# Editing a minibinder against a HicB family antitoxin

The target was a type II toxin-antitoxin system HicB family antitoxin from Actinomycetota, possibly a single domain of it.

Target sequence: MFDVVIVAESEGGYSVFVPELPSVATQGETIEEARTNAQEAIEGYLEVMHEDGLPIPSVHRDRVAVHAA

Starting binder: SREEKAARNIFIFLNQIEGQLNPKILKEIEELINKAVKEKDAAILESDKFVSLVDNLSDSATIRQDLTILIKVLIRAIN

In silico complex, binder last:
Amino acid sequence: MFDVVIVAESEGGYSVFVPELPSVATQGETIEEARTNAQEAIEGYLEVMHEDGLPIPSVHRDRVAVHAA
Amino acid sequence: SREEKAARNIFIFLNQIEGQLNPKILKEIEELINKAVKEKDAAILESDKFVSLVDNLSDSATIRQDLTILIKVLIRAIN
């Protein structure tokens, strides 16, 4: 399973970033379209990595407390 | 289409890191990618010329490797 970060753009539409695969980027007009496009992009990227013998990077998730002004 | 989506991913990636790239080489790579998609001609992306452009695009081995993976995804989408 891969994390995706979906960001609503001020001009409309959604951008998608994949922290585990930072070079993967996609977009969609709706969140559902963005998610579907991300799945397709991730699957294609992983297929190339697998064929090339490249290891899948691991990602550590964390949260930090911050002091709001 | 799949090839257009794969090319868009590459353009988004390159735009995000544009400040780290050789601008003349970046322009040449983008033109060749657009041509490969328009003509559905993956051989353009496998040519010695294109490979040399990627090798010279950035001093970062990580950027070159990531771009190479994205290019291979595009090649498969065209074929």

All structures and outcomes described here came from a model's predictions, and none from experiment.

## The target's hydrophobic patch and nearby strand

The first design, I69F in the binder's fifth helix, was predicted to bind far more weakly than its parent, the starting sequence. Isoleucine had nestled among the target's Y45, V48, M49 and L54, and phenylalanine met the same residues, while binder V73 newly reached target G44. The contacts alone did not explain the drop, though the patch may have had too little room for a rigid ring.

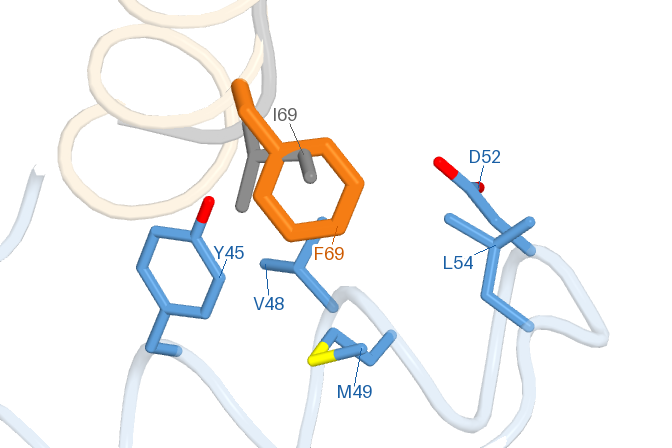
I69F beside target Y45, V48, M49, D52 and L54, with the old side chain in gray, the new one in orange and the target's residues in blue. Each close-up shows one of several predicted models, with close polar atoms joined by dashes; a bond that most other predictions lack is treated as absent in the text.

Q16H, in the first helix, ranked about level with the parent and was not kept. Glutamine had only grazed the target's F17 and A25, and histidine made no lasting contact, so there was probably little to lose.

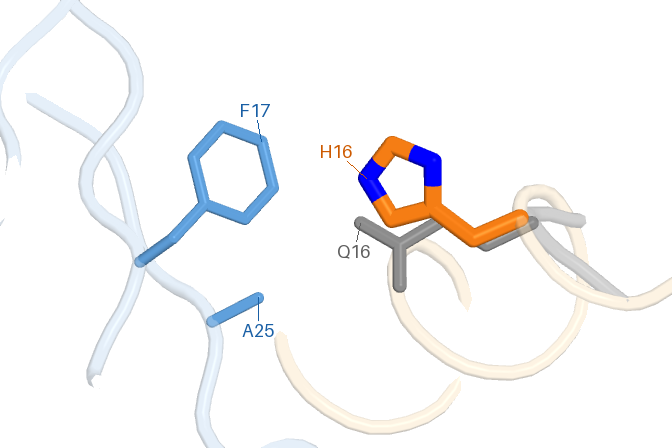
Q16H with target F17 and A25.

## Around the target's S23 loop

F13W+E46D was predicted to improve binding and became the parent. On the first helix, tryptophan lay against target S23 as phenylalanine had, while position 46, on the third, had no settled target contact in either form. Binder D66 gained a hydrogen bond to target Y45, but binder K5 lost its bond to target N37, and binder N9 let go of target S23 and V24. The larger ring seemed the likelier source of the gain, although neither edit was tested alone.

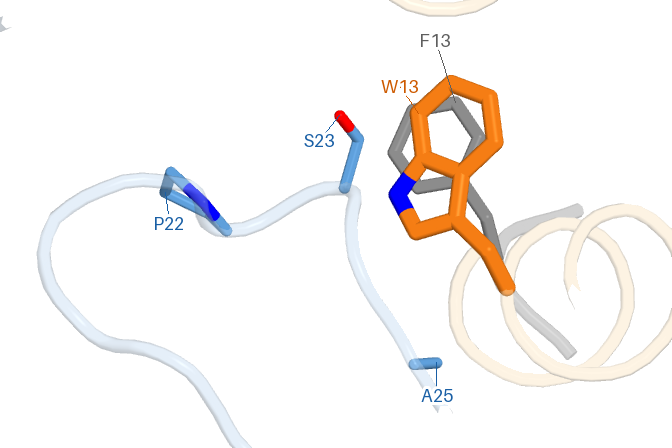
F13W with target P22, S23 and A25.

D66N+L70R, both in the fifth helix, ranked far lower. Asparagine preserved the aspartate's contact with target S23 and its hydrogen bond to Y45. Arginine touched those same target residues, as leucine had, and added a bond to the S23 backbone. Removing a negative charge while crowding a long, positive side chain against the loop may have cost more than that bond returned.

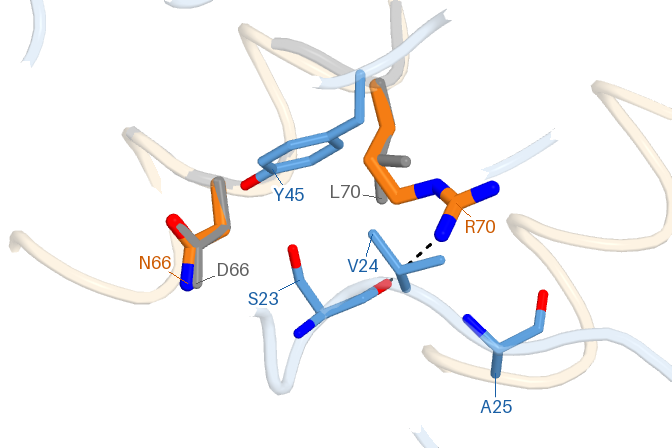
D66N+L70R with target S23, V24, A25 and Y45.

With D66E alone, the design was expected to be a weaker binder. Glutamate kept the charge and the hydrogen bond to target Y45, and added one to target S23. Further along the helix, binder V73 reached target G44 and binder I69 lost target M49, suggesting that the extra methylene shifted how the helix sat.

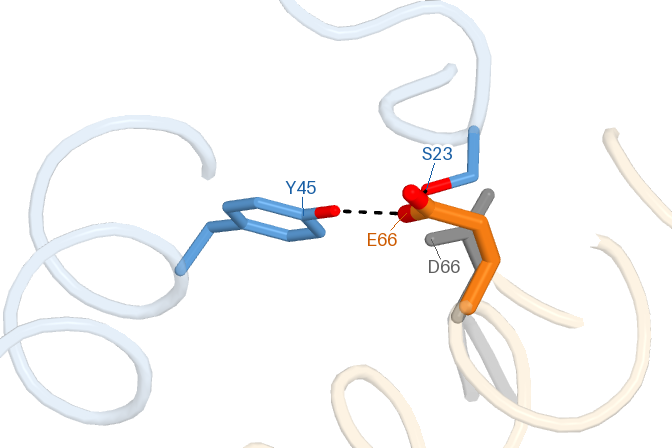
D66E with target S23 and Y45.

W13I+L70Y was predicted to impair binding severely. Isoleucine touched target A25 in place of S23, and tyrosine added hydrogen bonds to the backbone of target S23 and V24. Despite other gains, binder I12 came away from target A25, and binder I69 from target M49. A smaller side chain at 13 and a bulkier one at 70 may have spoiled the fit around the loop, but their shares could not be separated.

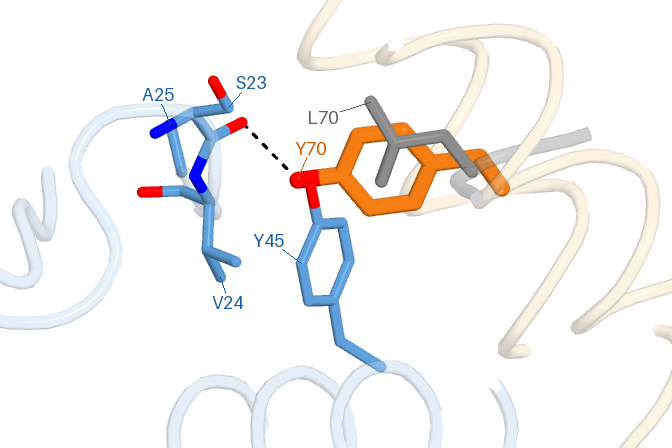
L70Y with target S23, V24, A25 and Y45.

The design carrying W13M+Q65Y ranked far below the parent. Methionine still met target S23, and tyrosine, on the fifth helix, rested against target L54, which glutamine had only brushed. Binder K5 and N9 even recovered their earlier hydrogen bonds. Nothing in these contacts accounted for so large a fall.

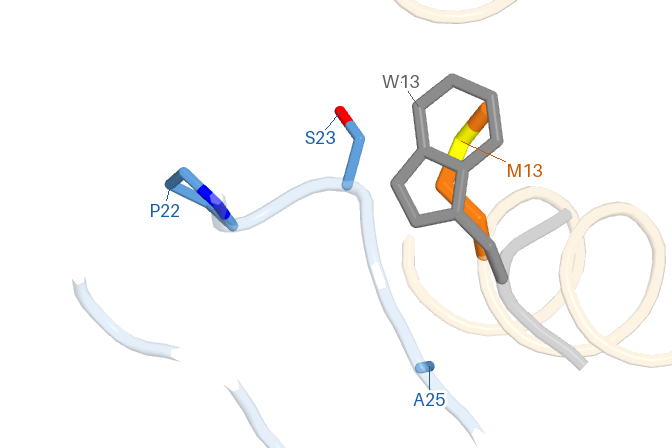
W13M with target P22, S23 and A25.

Weaker binding was predicted for I12N+W13T, which made two neighbors on the first helix polar. Isoleucine had spanned the target's A25, T26 and Q27; asparagine hydrogen-bonded to Q27 and the A25 backbone but no longer touched T26. Threonine stayed against target S23 and bonded to its backbone. Polar groups must shed water to form such bonds, so these perhaps failed to repay the loss of nonpolar surface.

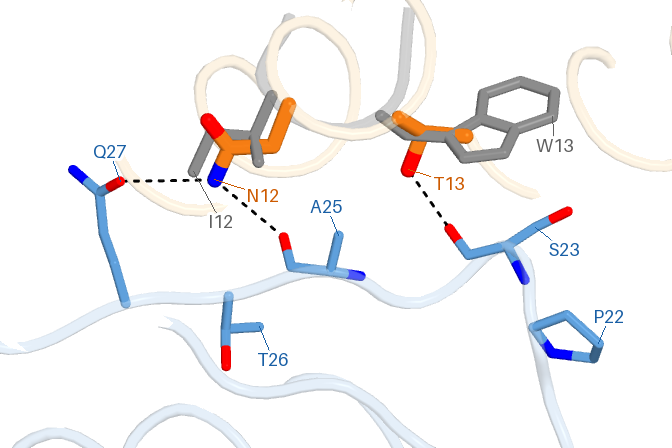
I12N+W13T with target P22, S23, A25, T26 and Q27.

The L70N design was predicted to bind more tightly and became the parent. Leucine had simply leaned on the target's S23 and Y45. Asparagine held on to Y45 and hydrogen-bonded to both the backbone and the side chain of S23, while binder K5 regained its bond to target N37. Arginine and tyrosine had also reached that backbone, in paired edits, so the advantage plausibly lay in satisfying the serine with a compact, neutral group.

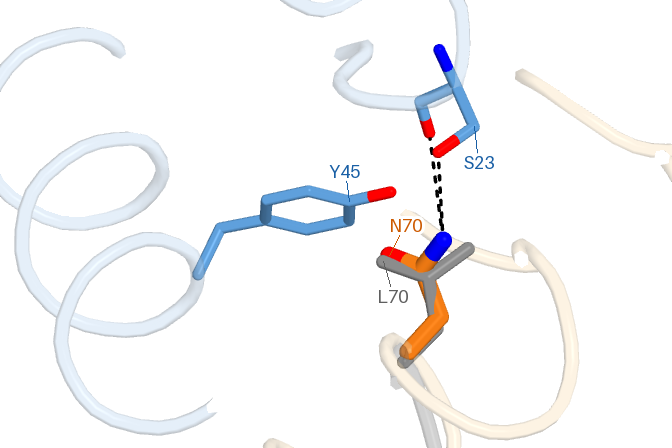
L70N with target S23 and Y45.

## The binder's outer helices and the target's strands

K38D+L57I left predicted binding essentially unchanged, and the parent stayed. These positions, on the binder's second and fourth helices, made no persistent contact with the target before or after, which probably explained why even a charge reversal mattered so little.

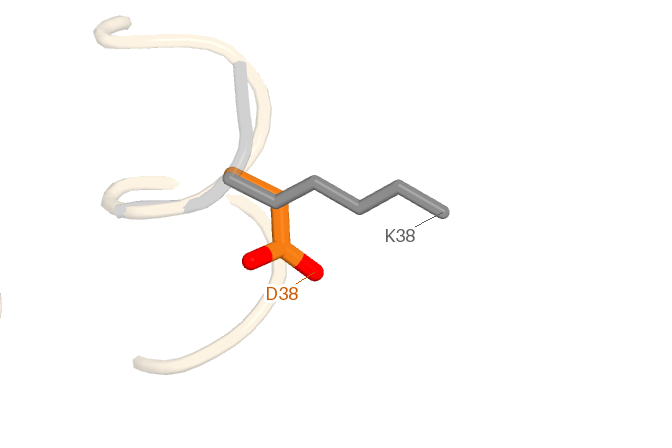
K38D, with no target residue near enough to be drawn.

N9D+Q16R, both in the first helix, ranked higher and was carried forward. Aspartate did what asparagine had done, touching the target's A25 and T26 and hydrogen-bonding to T26. Arginine kept the contact that glutamine by then made with target F17, and also bonded to the backbone of target V16. A long hydrogen-bond donor is well suited to reaching a strand's exposed carbonyl, which offered a reasonable explanation, but a contribution from aspartate could not be excluded.

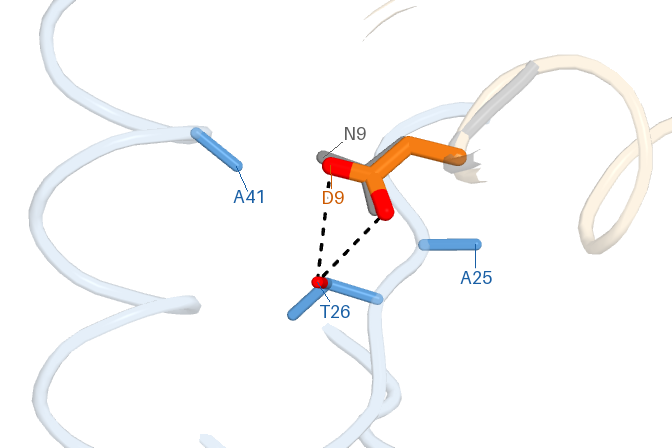
N9D with target A25, T26 and A41.

R16H+N70D was expected to give a weaker binder. Histidine stayed against target F17 but lacked arginine's bond to the target's V16 backbone. Aspartate kept the contact with target Y45 and the bond to the target's S23 side chain, yet lost the one to its backbone, consistent with a carboxylate lacking the amide's donor. Either missing backbone bond could have mattered.

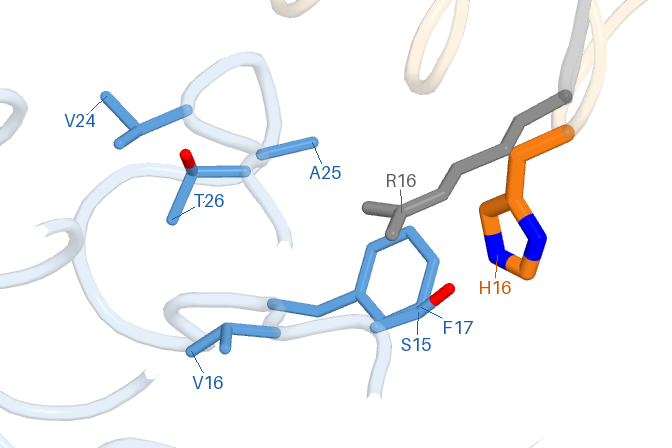
R16H with target S15, V16, F17, V24, A25 and T26.

Together, K5F+I12F were predicted to impair binding. Lysine, near the start of the first helix, had formed a hydrogen bond to target N37 and a salt bridge with target E40, whereas phenylalanine found no stable partner. At position 12, the ring retained target T26 and Q27 but lost A25, and binder R8 slipped off target Q27. The cause could have been the lost charge pair, a poorer fit along the strand, or both.

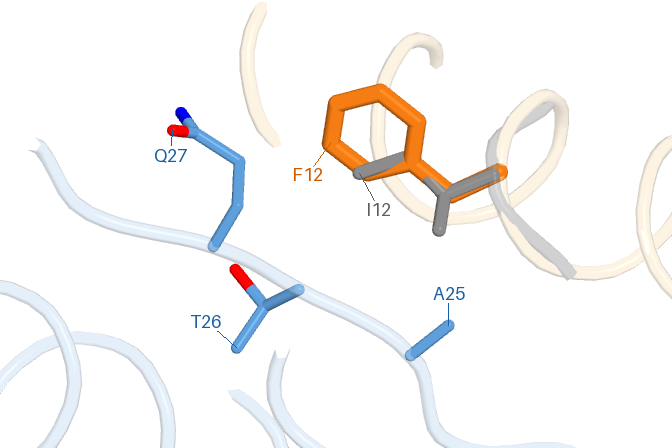
I12F with target A25, T26 and Q27.

R8N ranked much the same as the parent and was not adopted. Arginine, on the first helix, had hydrogen-bonded to target T26 and lain against Q27, and the shorter asparagine held neither. Binder K5 meanwhile settled against the target's N37 and E40, moving its hydrogen bond to the N37 backbone. Either that compensated, or the arginine had contributed little.

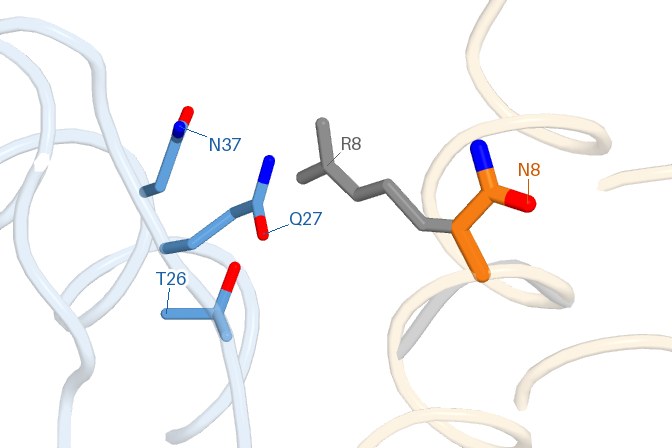
R8N with target T26, Q27 and N37.

## Along the target's helix

K5R made no appreciable difference to predicted binding, so lysine remained. Arginine preserved the salt bridge with target E40 but gave up the hydrogen bond to target N37. That bond had come and gone in earlier designs and appeared to be dispensable.

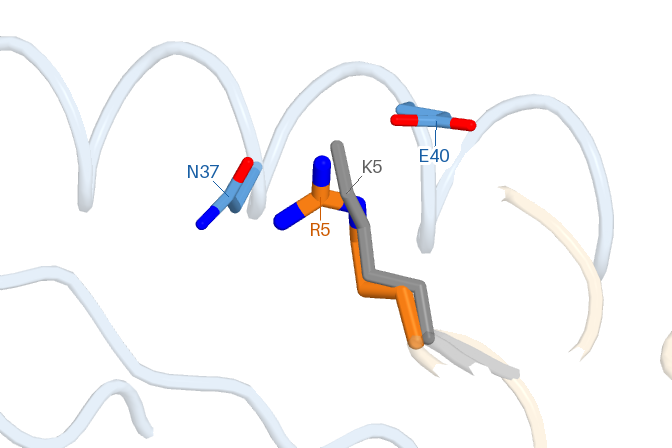
K5R with target N37 and E40.

The N70F+R76L design was predicted to bind more weakly. Phenylalanine touched the target's S23, V24 and Y45 but could not reproduce the asparagine's hydrogen bonds. Near the end of the fifth helix, leucine only skimmed target V48 and E51, where arginine had rested on the former and formed a salt bridge with the latter. Binder I69 also lost target M49. Both edits exchanged matched polar groups for hydrophobic ones, and contacts gained elsewhere apparently did not make up for it.

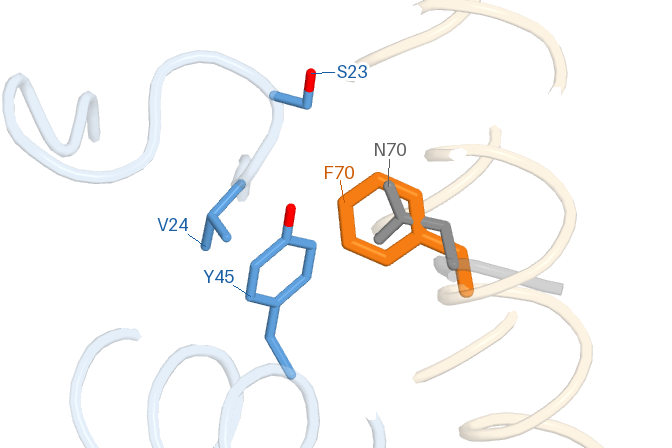
N70F with target S23, V24 and Y45.

I69S was expected to bind about as well as the parent and was not retained. Of the isoleucine's partners on the target, serine kept Y45 and gave up V48, M49 and L54. Binder K72 drew against target D52 and binder V73 against target Y45, perhaps offsetting the loss. Set beside I69F, though that was made in an earlier parent, this suggested that the site tolerated a smaller residue much better than a larger one.

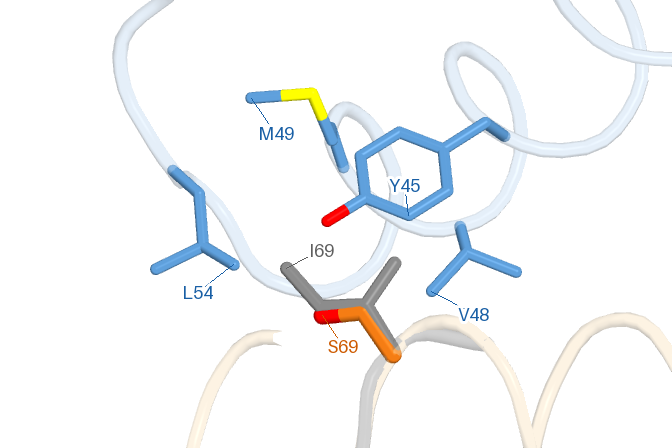
I69S with target Y45, V48, M49 and L54.

## The interface as a whole

The best design was the one produced by N9D+Q16R, carrying N9D+F13W+Q16R+E46D+L70N in all. It ranked far higher than the start, and its interface was predicted with confidence.

Final binder: SREEKAARDIFIWLNRIEGQLNPKILKEIEELINKAVKEKDAAILDSDKFVSLVDNLSDSATIRQDLTINIKVLIRAIN

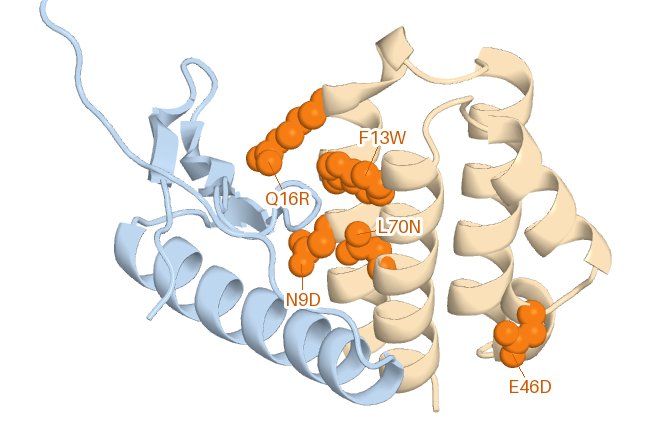
The whole final complex, with the target in pale blue, the binder in pale orange and the side chains that differ from the start as orange spheres.

The predictions favored a binder that held the target's S23 loop with its first and fifth helices. The clearest preference was for asparagine at binder position 70, compact, neutral and able to bond to both backbone and side chain of target S23. Nearby on the binder, aspartate was preferred to glutamate at 66, and every design that replaced W13 ranked lower, although each carried a second edit.

Along the target's strands, the favored binder had a branched hydrophobic residue at 12, aspartate at 9 bonding to target T26, and arginine at 16 reaching the target's V16 backbone, all on the evidence of paired edits. Against the target's helix, it set positive side chains at 5, 72 and 76 opposite target E40, D52 and E51, respectively, and covered target V48 with its own I69 and V73. Binder position 5 accepted arginine, and 8 and 69 accepted smaller polar residues.

The predictions argued against a bulky ring at binder position 69 and, less directly, against large or charged residues at 70 and hydrophobic replacements for the salt bridges at 5 and 76. Extra hydrogen bonds were not enough in themselves, since several designs gained them and still ranked lower.